Nanobody edits against a Bacteroidales DUF7688 domain-containing protein

The target is a DUF7688 domain-containing protein from Bacteroidales, or one domain of it: MKTEIRQNGKVILSSTDDISIPMIFKNLCGKNFSGDEYRNYLRTVCRDIGVTTGAIEYYAYNVLIEKATIPEF

The binder is a nanobody that starts as: DVQLVESGGGLVQAGGSLRLSCAASGFTFRNPLDYWGRQAPGKGREWVSGIDNIGGYTAYAKSVKGRFTISRDNAKNTLYLQMNNLKPEDTALYYCARGSLRNVNEKYWGQGTQVTVSS

The two are predicted to dock like this:
């Protein structure tokens, strides 16, 4: 297990590759969205993978790399 | 189920370019993640590039960053890999893979297309 997204001390997603989790995390941070697109993305994806409003964390090799905050959606 | 078919491989001289395609058909995941991987003779598989479920974020292995570009045409359900400035060490069987946001580690794989780069 190489990379993870965690929330509230729990692993939400993990991957053995080094590509998948960074891509997902960048979308969760809202970098490619404007207006209602981001909230629509969160409603679709966060319900699918079990992410809720609040802090999320990206870990690589058990080291915290980046944090972000998921707004209400 | 999902079927993935690669095309566009071939023989090219070092410094040259190729564009690979991966046509996907069958059942479609709600939030697909798409990847290119490769396997050189006598070596293990390595991940080359990935693209997220909205086509906005891309990832690359260090060895190909700046030279390769992944893209996806959702209307055609087709994944692309533009490979520029090819090197002999890029010689490999290139295959696409598709997973989903929920099951990132459970991927469907294509059969591969051979890329051979001569010096």
């Amino acid at each position: 297990m190489k990379t993870e997204i965690r929330q509230n001390g729990k692993v939400i997603l993990s991957s053995t590759d080094d590509i998948s989790i960074p891509m997902i995390f960048k979308n969760l941070c809202g970098k490619n969205f404007s207006g209602d697109e981001y909230r629509n993305y969160l409603r679709t994806v966060c319900r699918d993978i079990g992410v809720t409003t609040g802090a999320i964390e990206y870990y690589a090799y058990n080291v915290l790399i980046e944090k972000a905050t998921i707004p209400e959606f | 189920d999902v079927q993935l078919v690669e095309s566009g491989g071939g023989l090219v001289q070092a410094g040259g370019s190729l564009r690979l395609s991966c046509a996907a058909s069958g059942f479609t995941f709600r939030n697909p993640l798409d990847y290119w991987g490769r396997q050189a003779p006598g070596k293990g598989r390595e991940w080359v590039s990935g693209i997220d479920n909205i086509g906005g974020y891309t990832a690359y292995a260090k060895s190909v960053k700046g030279r390769f570009t992944i893209s996806r045409d959702n209307a055609k359900n087709t994944l692309y890999l533009q490979m520029n400035n090819l090197k002999p060490e890029d010689t490999a069987l290139y295959y696409c893979a598709r997973g989903s946001l929920r099951n990132v580690n459970e991927k469907y794989w294509g059969q591969g297309t051979q890329v051979t780069v001569s010096s």

The target's site has a helical part, with hydrophobic M23, I24, Y41, V45 and I49 among polar S20, K26, N27, T44 and D48. Strand residues L13 to S15 and loop residues T16, D17, I19, N32 and F33 complete it. Numbering is sequential along each chain, with no antibody scheme. None of these binders has been made or assayed, so structures and outcomes alike are predictions.

Trial 1 changes L to I at position 33 and Y to T at position 57, and the modelled complex appears more stable than the start. In CDR1, either side chain at 33 rests against target I24. In CDR2, Y57 lies along target K26, N27 and N32 and hydrogen-bonds to the K31 backbone, whereas the compact T57 touches M23 and hydrogen-bonds to N27 and N32. Threonine may suit this mixed polar and greasy patch, though the credit is shared. Both edits enter the running best.

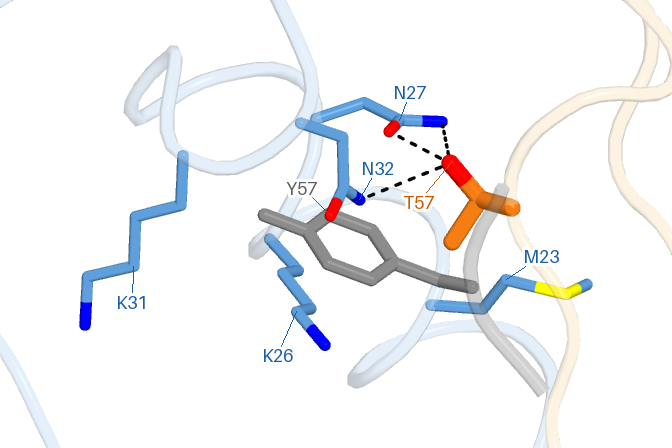
Y to T at position 57, old side chain gray and new orange, with target M23, K26, N27, K31 and N32 in blue. Each close-up shows one of several predicted models, with close polar atoms joined by dashes; only those that persist from model to model count as bonds in the text.

Trial 2 changes Y to H at position 35 and V to Q at position 104, and what that does, basically, is sharply reduce predicted binding. Binder Y35 contacts target I19 and hydrogen-bonds to S20, while binder V104 sits against target S15 and S20. Both replacements are more polar, but the variant cannot be placed reliably, so the cause stays open.

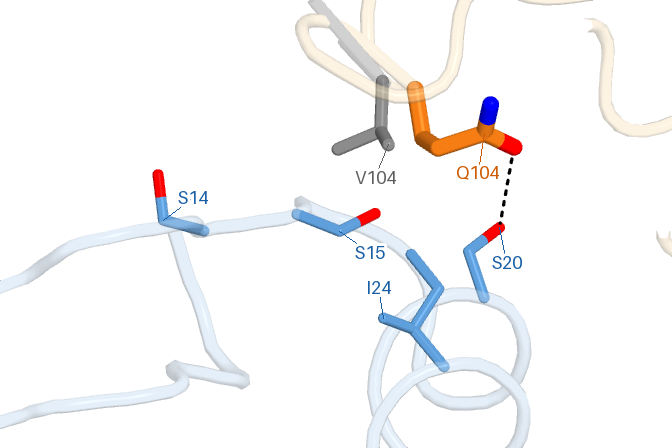
V to Q at position 104, with target S14, S15, S20 and I24.

Trial 3 is T to S at position 57, and the computed affinity is seemingly lower than the running best's. Binder S57 still touches target M23 and bonds to its backbone, but loses the hydrogen bonds to N27 and N32. Threonine's methyl group may help seat this part of CDR2.

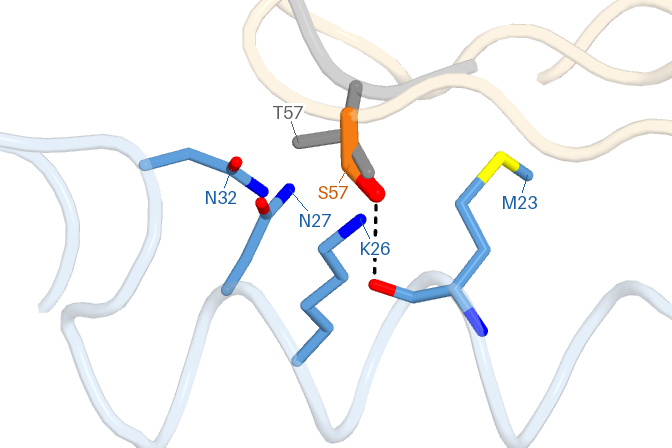
T to S at position 57, with target M23, K26, N27 and N32.

Trial 4, I to V at position 51 with R to S at position 102, is predicted to make the nanobody bind worse. Position 51 only grazes target M23 either way. In CDR3, R102 forms a salt bridge with target D48 and bonds to its backbone, while serine hardly reaches. That loss is the likelier cause, although binder R30 picks up a bridge to the same aspartate.

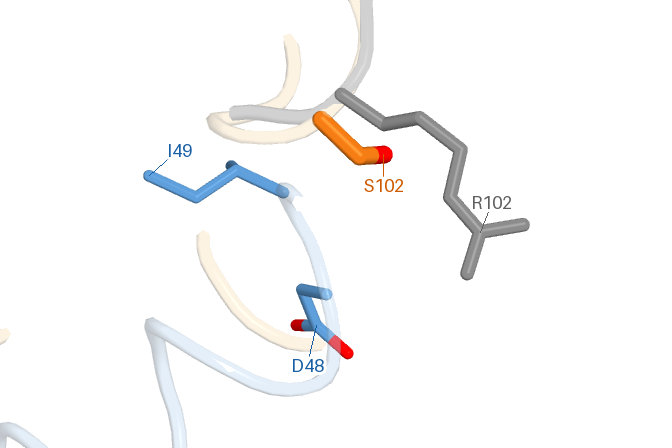
R to S at position 102, with target D48 and I49.

Trial 5 changes I to V at position 54 and N to D at position 105, which the calculations indicate disfavors complex formation. Binder V54 keeps target Y41 but loses F33. Binder D105 still hydrogen-bonds to target S15 and T16, but drops the S14 backbone and brings a negative charge near D17. Lost packing and repulsion could both contribute.

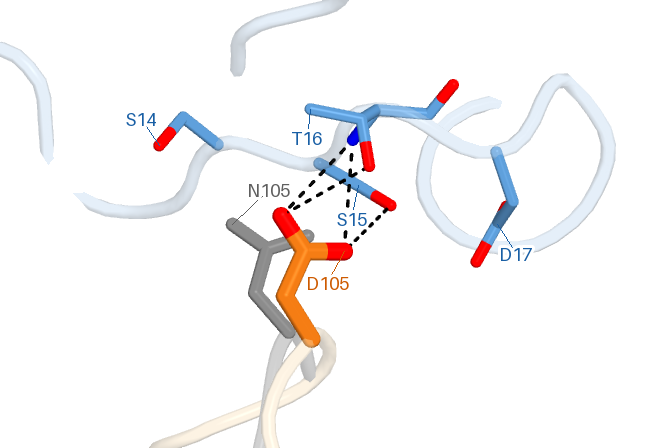
N to D at position 105, with target S14, S15, T16 and D17.

Carrying I to G at position 33 and L to I at position 101, trial 6's modelled complex appears far less stable than the running best. Binder I33 and L101 both cover target I24, and the leucine also reaches V45 and I49. No dependable binding geometry emerges for the variant. Glycine plausibly leaves a gap and loosens CDR1, but the two effects cannot be separated.

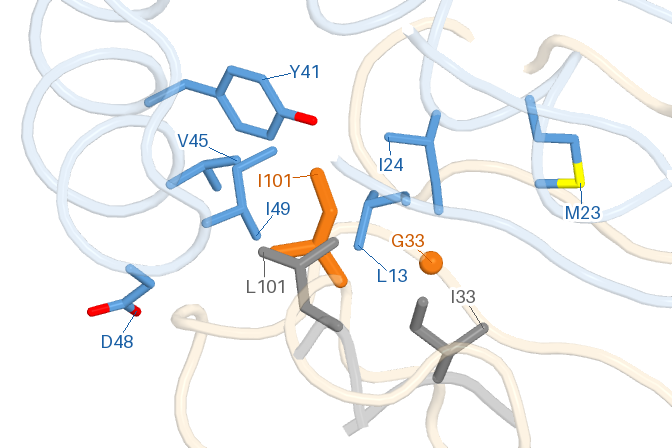
L to I at position 101 and I to G at position 33, with target residues including I24, V45 and I49.

Trial 7 is K to Y at position 107, and what it does is greatly reduce predicted binding. Binder K107 forms a salt bridge with target D17, which neutral tyrosine cannot do. The variant's placement is too uncertain to read contacts from, but this lone edit suggests the charge pair matters.

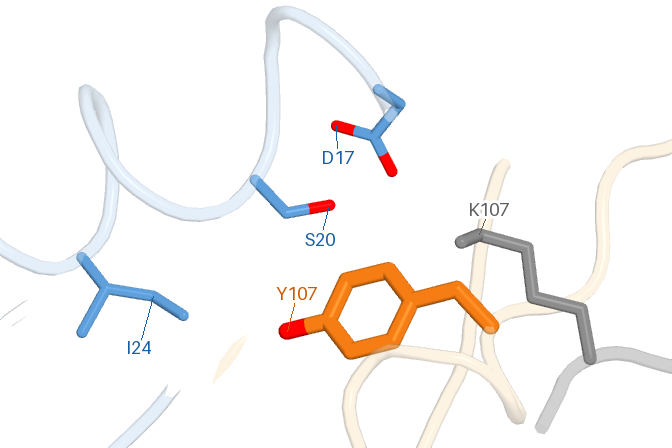
K to Y at position 107, with target D17, S20 and I24.

Trial 8 changes D to M at position 52 and S to A at position 100, and the computed affinity comes out higher than the running best's. Binder D52 touches target M23 and hydrogen-bonds to N27; methionine gives up that bond and lies across M23, I24 and N27. Replacing a charge beside hydrophobic residues probably helps. Position 100 makes no lasting contact either way, though it could act indirectly. The backbones of binder I54 and T58 also gain hydrogen bonds to target N27 and K26, respectively. Both edits are carried forward.

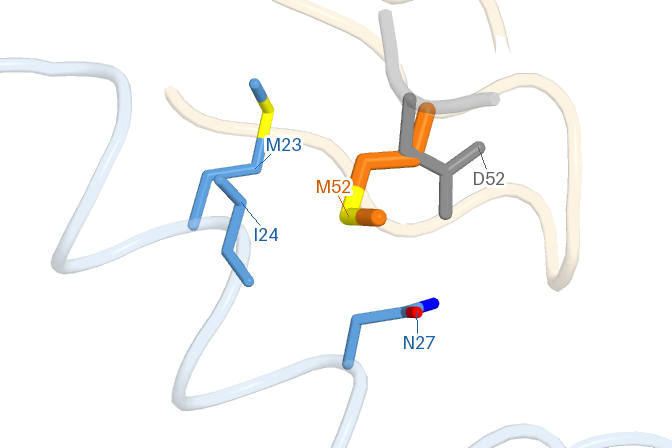
D to M at position 52, with target M23, I24 and N27.

Trial 9, L to F at position 101, is expected to make the nanobody bind worse. The ring meets the same target residues as leucine, I24, V45 and I49. However, binder N31 loses its hydrogen bond to target D48, and binder I54 and T57 lose packing against target V45 and N27, so the extra bulk may disturb its surroundings in this design.

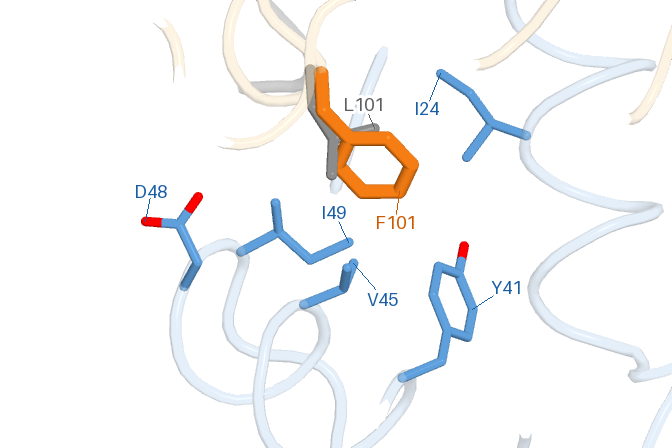
L to F at position 101, with target I24, Y41, V45, D48 and I49.

Trial 10 changes Y to N at position 35 and I to T at position 54, and the calculations indicate that this strongly disfavors the complex. Beforehand, binder Y35 engages target I19 and S20, and binder I54 leans on target Y41 and V45. The variant has no trustworthy bound arrangement, perhaps because smaller polar groups strip hydrophobic surface from both patches.

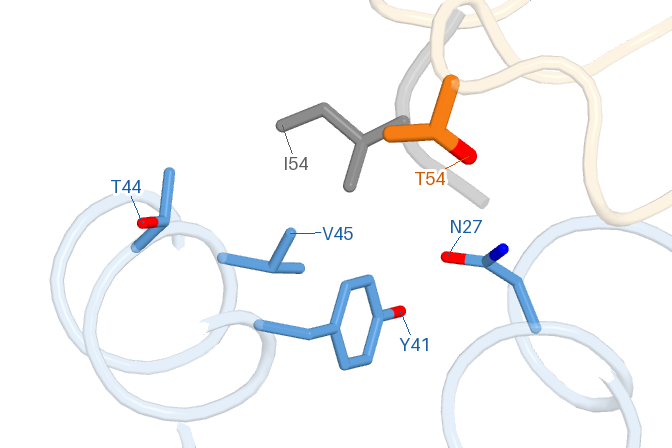
I to T at position 54, the variant laid onto the earlier design's pose, with target N27, Y41, T44 and V45.

With I to L at position 33 and T to Y at position 57, trial 11's modelled complex appears less stable than the running best. Binder L33 touches target M23 as well as I24. Binder Y57 lies against target K26, N27 and N32 without threonine's hydrogen bonds, and the backbone bonds gained in trial 8 disappear. Reversing trial 1's edits thus gives the same preference in a new background.

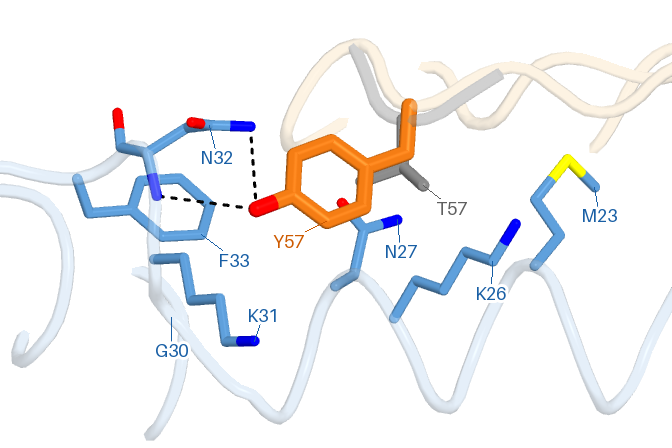
T to Y at position 57, with target residues including M23, K26, N27 and N32.

Trial 12 changes N to L at position 105 and K to T at position 107, and the effect, basically, is a large drop in predicted binding. Leucine's side chain cannot replace asparagine's hydrogen bonds to target S15 and the S14 and T16 backbone, and merely brushes them. Threonine loses the salt bridge to target D17. Together the edits appear to undo CDR3's polar hold on this edge.

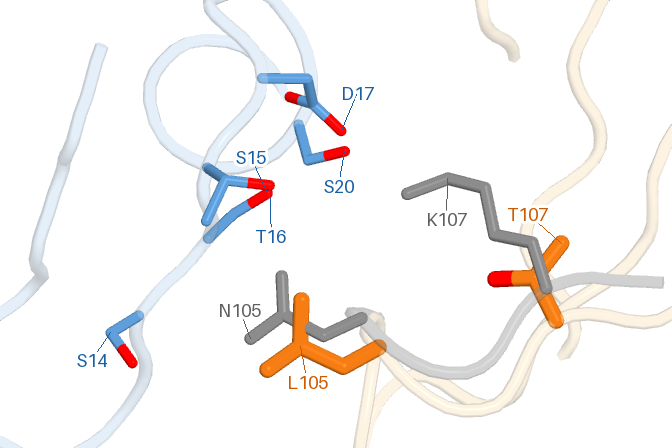
N to L at position 105 and K to T at position 107, with target S14, S15, T16, D17 and S20.

Trial 13 changes I to L at position 33 and L to V at position 101, and the computed affinity is seemingly about the same as the running best's. Binder V101 still reaches target I24, V45 and I49, while binder L33 keeps target I24 and adds S20. Binder N31 gains contact with target V45 as CDR2 sheds some contacts, which may balance out. Neither edit is kept.

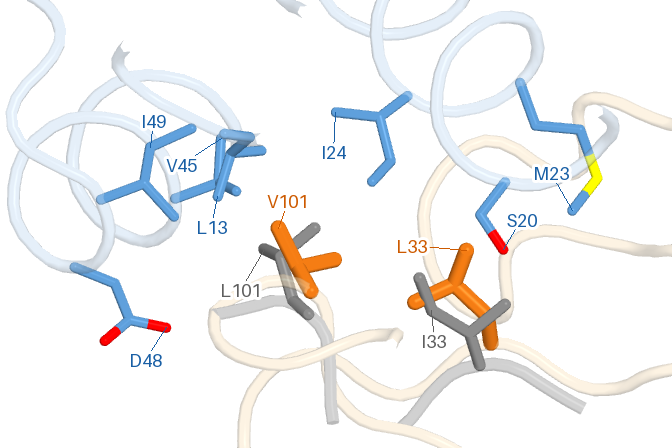
L to V at position 101 and I to L at position 33, with target residues including S20, I24, V45 and I49.

Trial 14, T to S at position 57 with R to W at position 102, makes the nanobody a worse binder in the prediction. This time S57 keeps the hydrogen bonds to target N27 and N32, but loses packing against K26 and N27. Binder W102 rests on target D48 without a salt bridge, and binder N31 loses its bond to that residue. Either edit could be responsible.

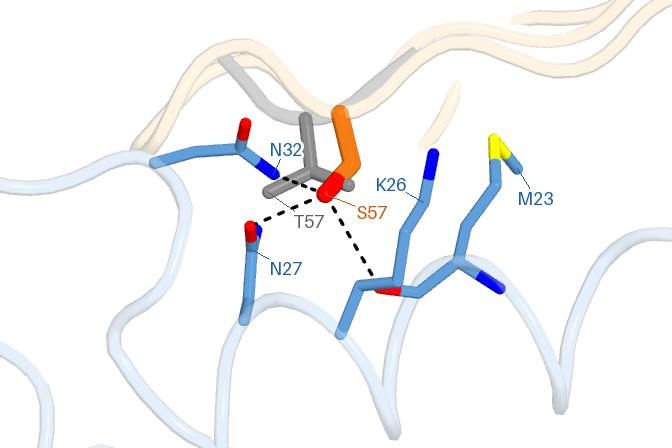
T to S at position 57, with target M23, K26, N27 and N32.

Trial 15 is M to I at position 52, which the calculations indicate favors complex formation. Both side chains contact target M23, I24 and N27. Binder I33 moves from target I24 to M23, while binder L101 loses target I49 and binder N105 loses its bond to target S15. These contacts do not explain the gain, though a stiffer, branched side chain may cost less to hold in place. I52 joins the running best.

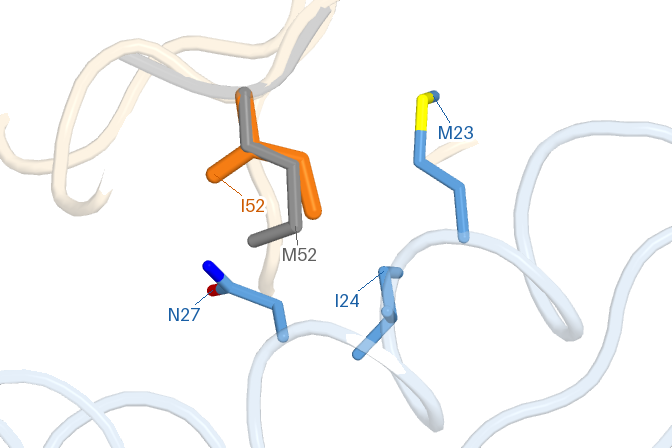
M to I at position 52, with target M23, I24 and N27.

Carrying L to F at position 101, trial 16's modelled complex appears about as stable as the running best. Either residue covers target I24 and V45. Binder N31 again loses target D48, but now gains elsewhere, including binder I54 against target F33, may compensate. The contrast with trial 9 suggests that tolerance for the ring depends on position 52. Leucine stays.

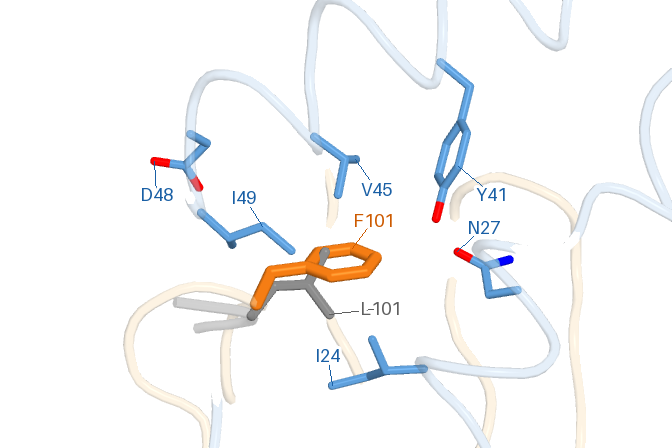
L to F at position 101, with target residues including I24, V45 and D48.

Trial 17 is I to S at position 54, and what it does is cut predicted binding steeply. Binder I54 nestles against target Y41, T44 and V45, with its backbone bonded to N27. Serine holds none of these contacts, and binder I33 and I52 lose some packing too. This single edit points to position 54 as a hydrophobic anchor.

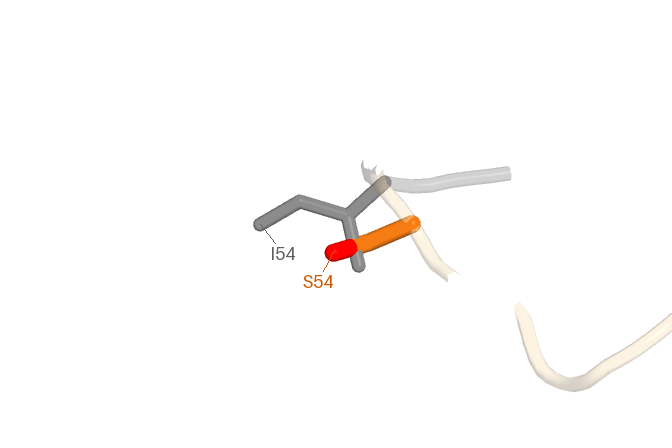
I to S at position 54, the old binder laid onto the new pose, with no target residue drawn.

Trial 18 is L to G at position 101, and the computed affinity is far lower than the running best's. Leucine covers target I24 and V45, whereas glycine only skims L13, I24 and I49. Binder N31, I33 and I54 also lose contacts. Removing the side chain probably uncovers the hydrophobic patch and makes CDR3 floppier.

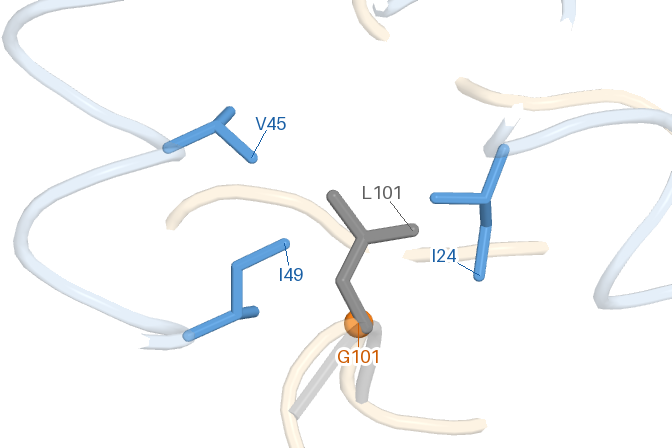
L to G at position 101, with target I24, V45 and I49.

Trial 19, Y to S at position 35 with N to D at position 105, is predicted to make the nanobody bind much worse. Serine loses tyrosine's contacts with target I19 and S20, and aspartate again bonds to target S15 and T16 while sitting near the like-charged D17. The nanobody shifts, with its W47 leaving target D17 and its A59 leaving target I19. Both edits may contribute.

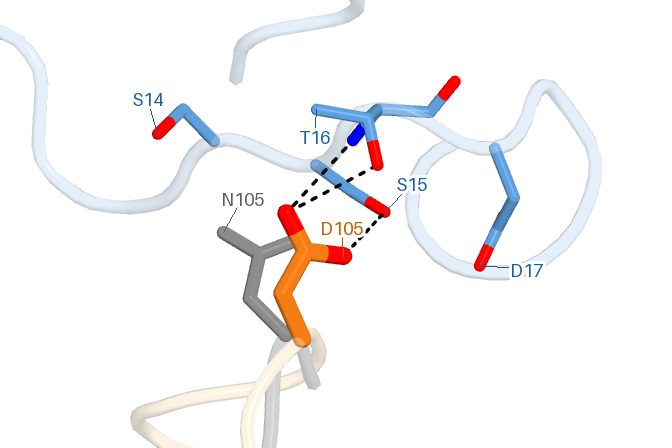
N to D at position 105, with target S14, S15, T16 and D17.

The best design overall comes from trial 15 and is predicted to bind far better than the start. It carries L to I at position 33, D to I at position 52, Y to T at position 57 and S to A at position 100: DVQLVESGGGLVQAGGSLRLSCAASGFTFRNPIDYWGRQAPGKGREWVSGIINIGGTTAYAKSVKGRFTISRDNAKNTLYLQMNNLKPEDTALYYCARGALRNVNEKYWGQGTQVTVSS

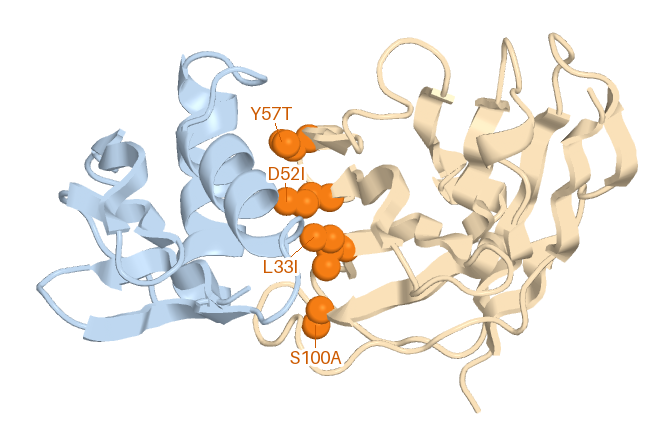
The whole final complex, target pale blue and binder pale orange, with side chains that differ from the start as orange spheres.

For this target, the predictions favor a hydrophobic center with polar partners around it. In the center, that means isoleucine at binder position 52 against target M23 and I24, isoleucine at 54 against target Y41 and V45, and an aliphatic residue at 33. Position 101 wants a hydrophobic side chain over target I24 and V45: leucine serves, with valine or phenylalanine comparable in some backgrounds. Serine at 54 and glycine at 101 are each very costly alone.

Around the rim, the predictions favor threonine at 57 beside target N27, lysine at 107 opposite target D17, and arginine at 102 opposite target D48, which binder N31 also engages. They also favor tyrosine at 35 on target I19 and S20, and asparagine at 105 along the target's S14 and T16 backbone. The evidence for 33, 35, 102 and 105 comes only from paired edits, so it is less firm. On these predictions, avoid stripping the hydrophobic anchors, removing the positive charges that face the target's aspartates, or placing a negative charge beside target D17.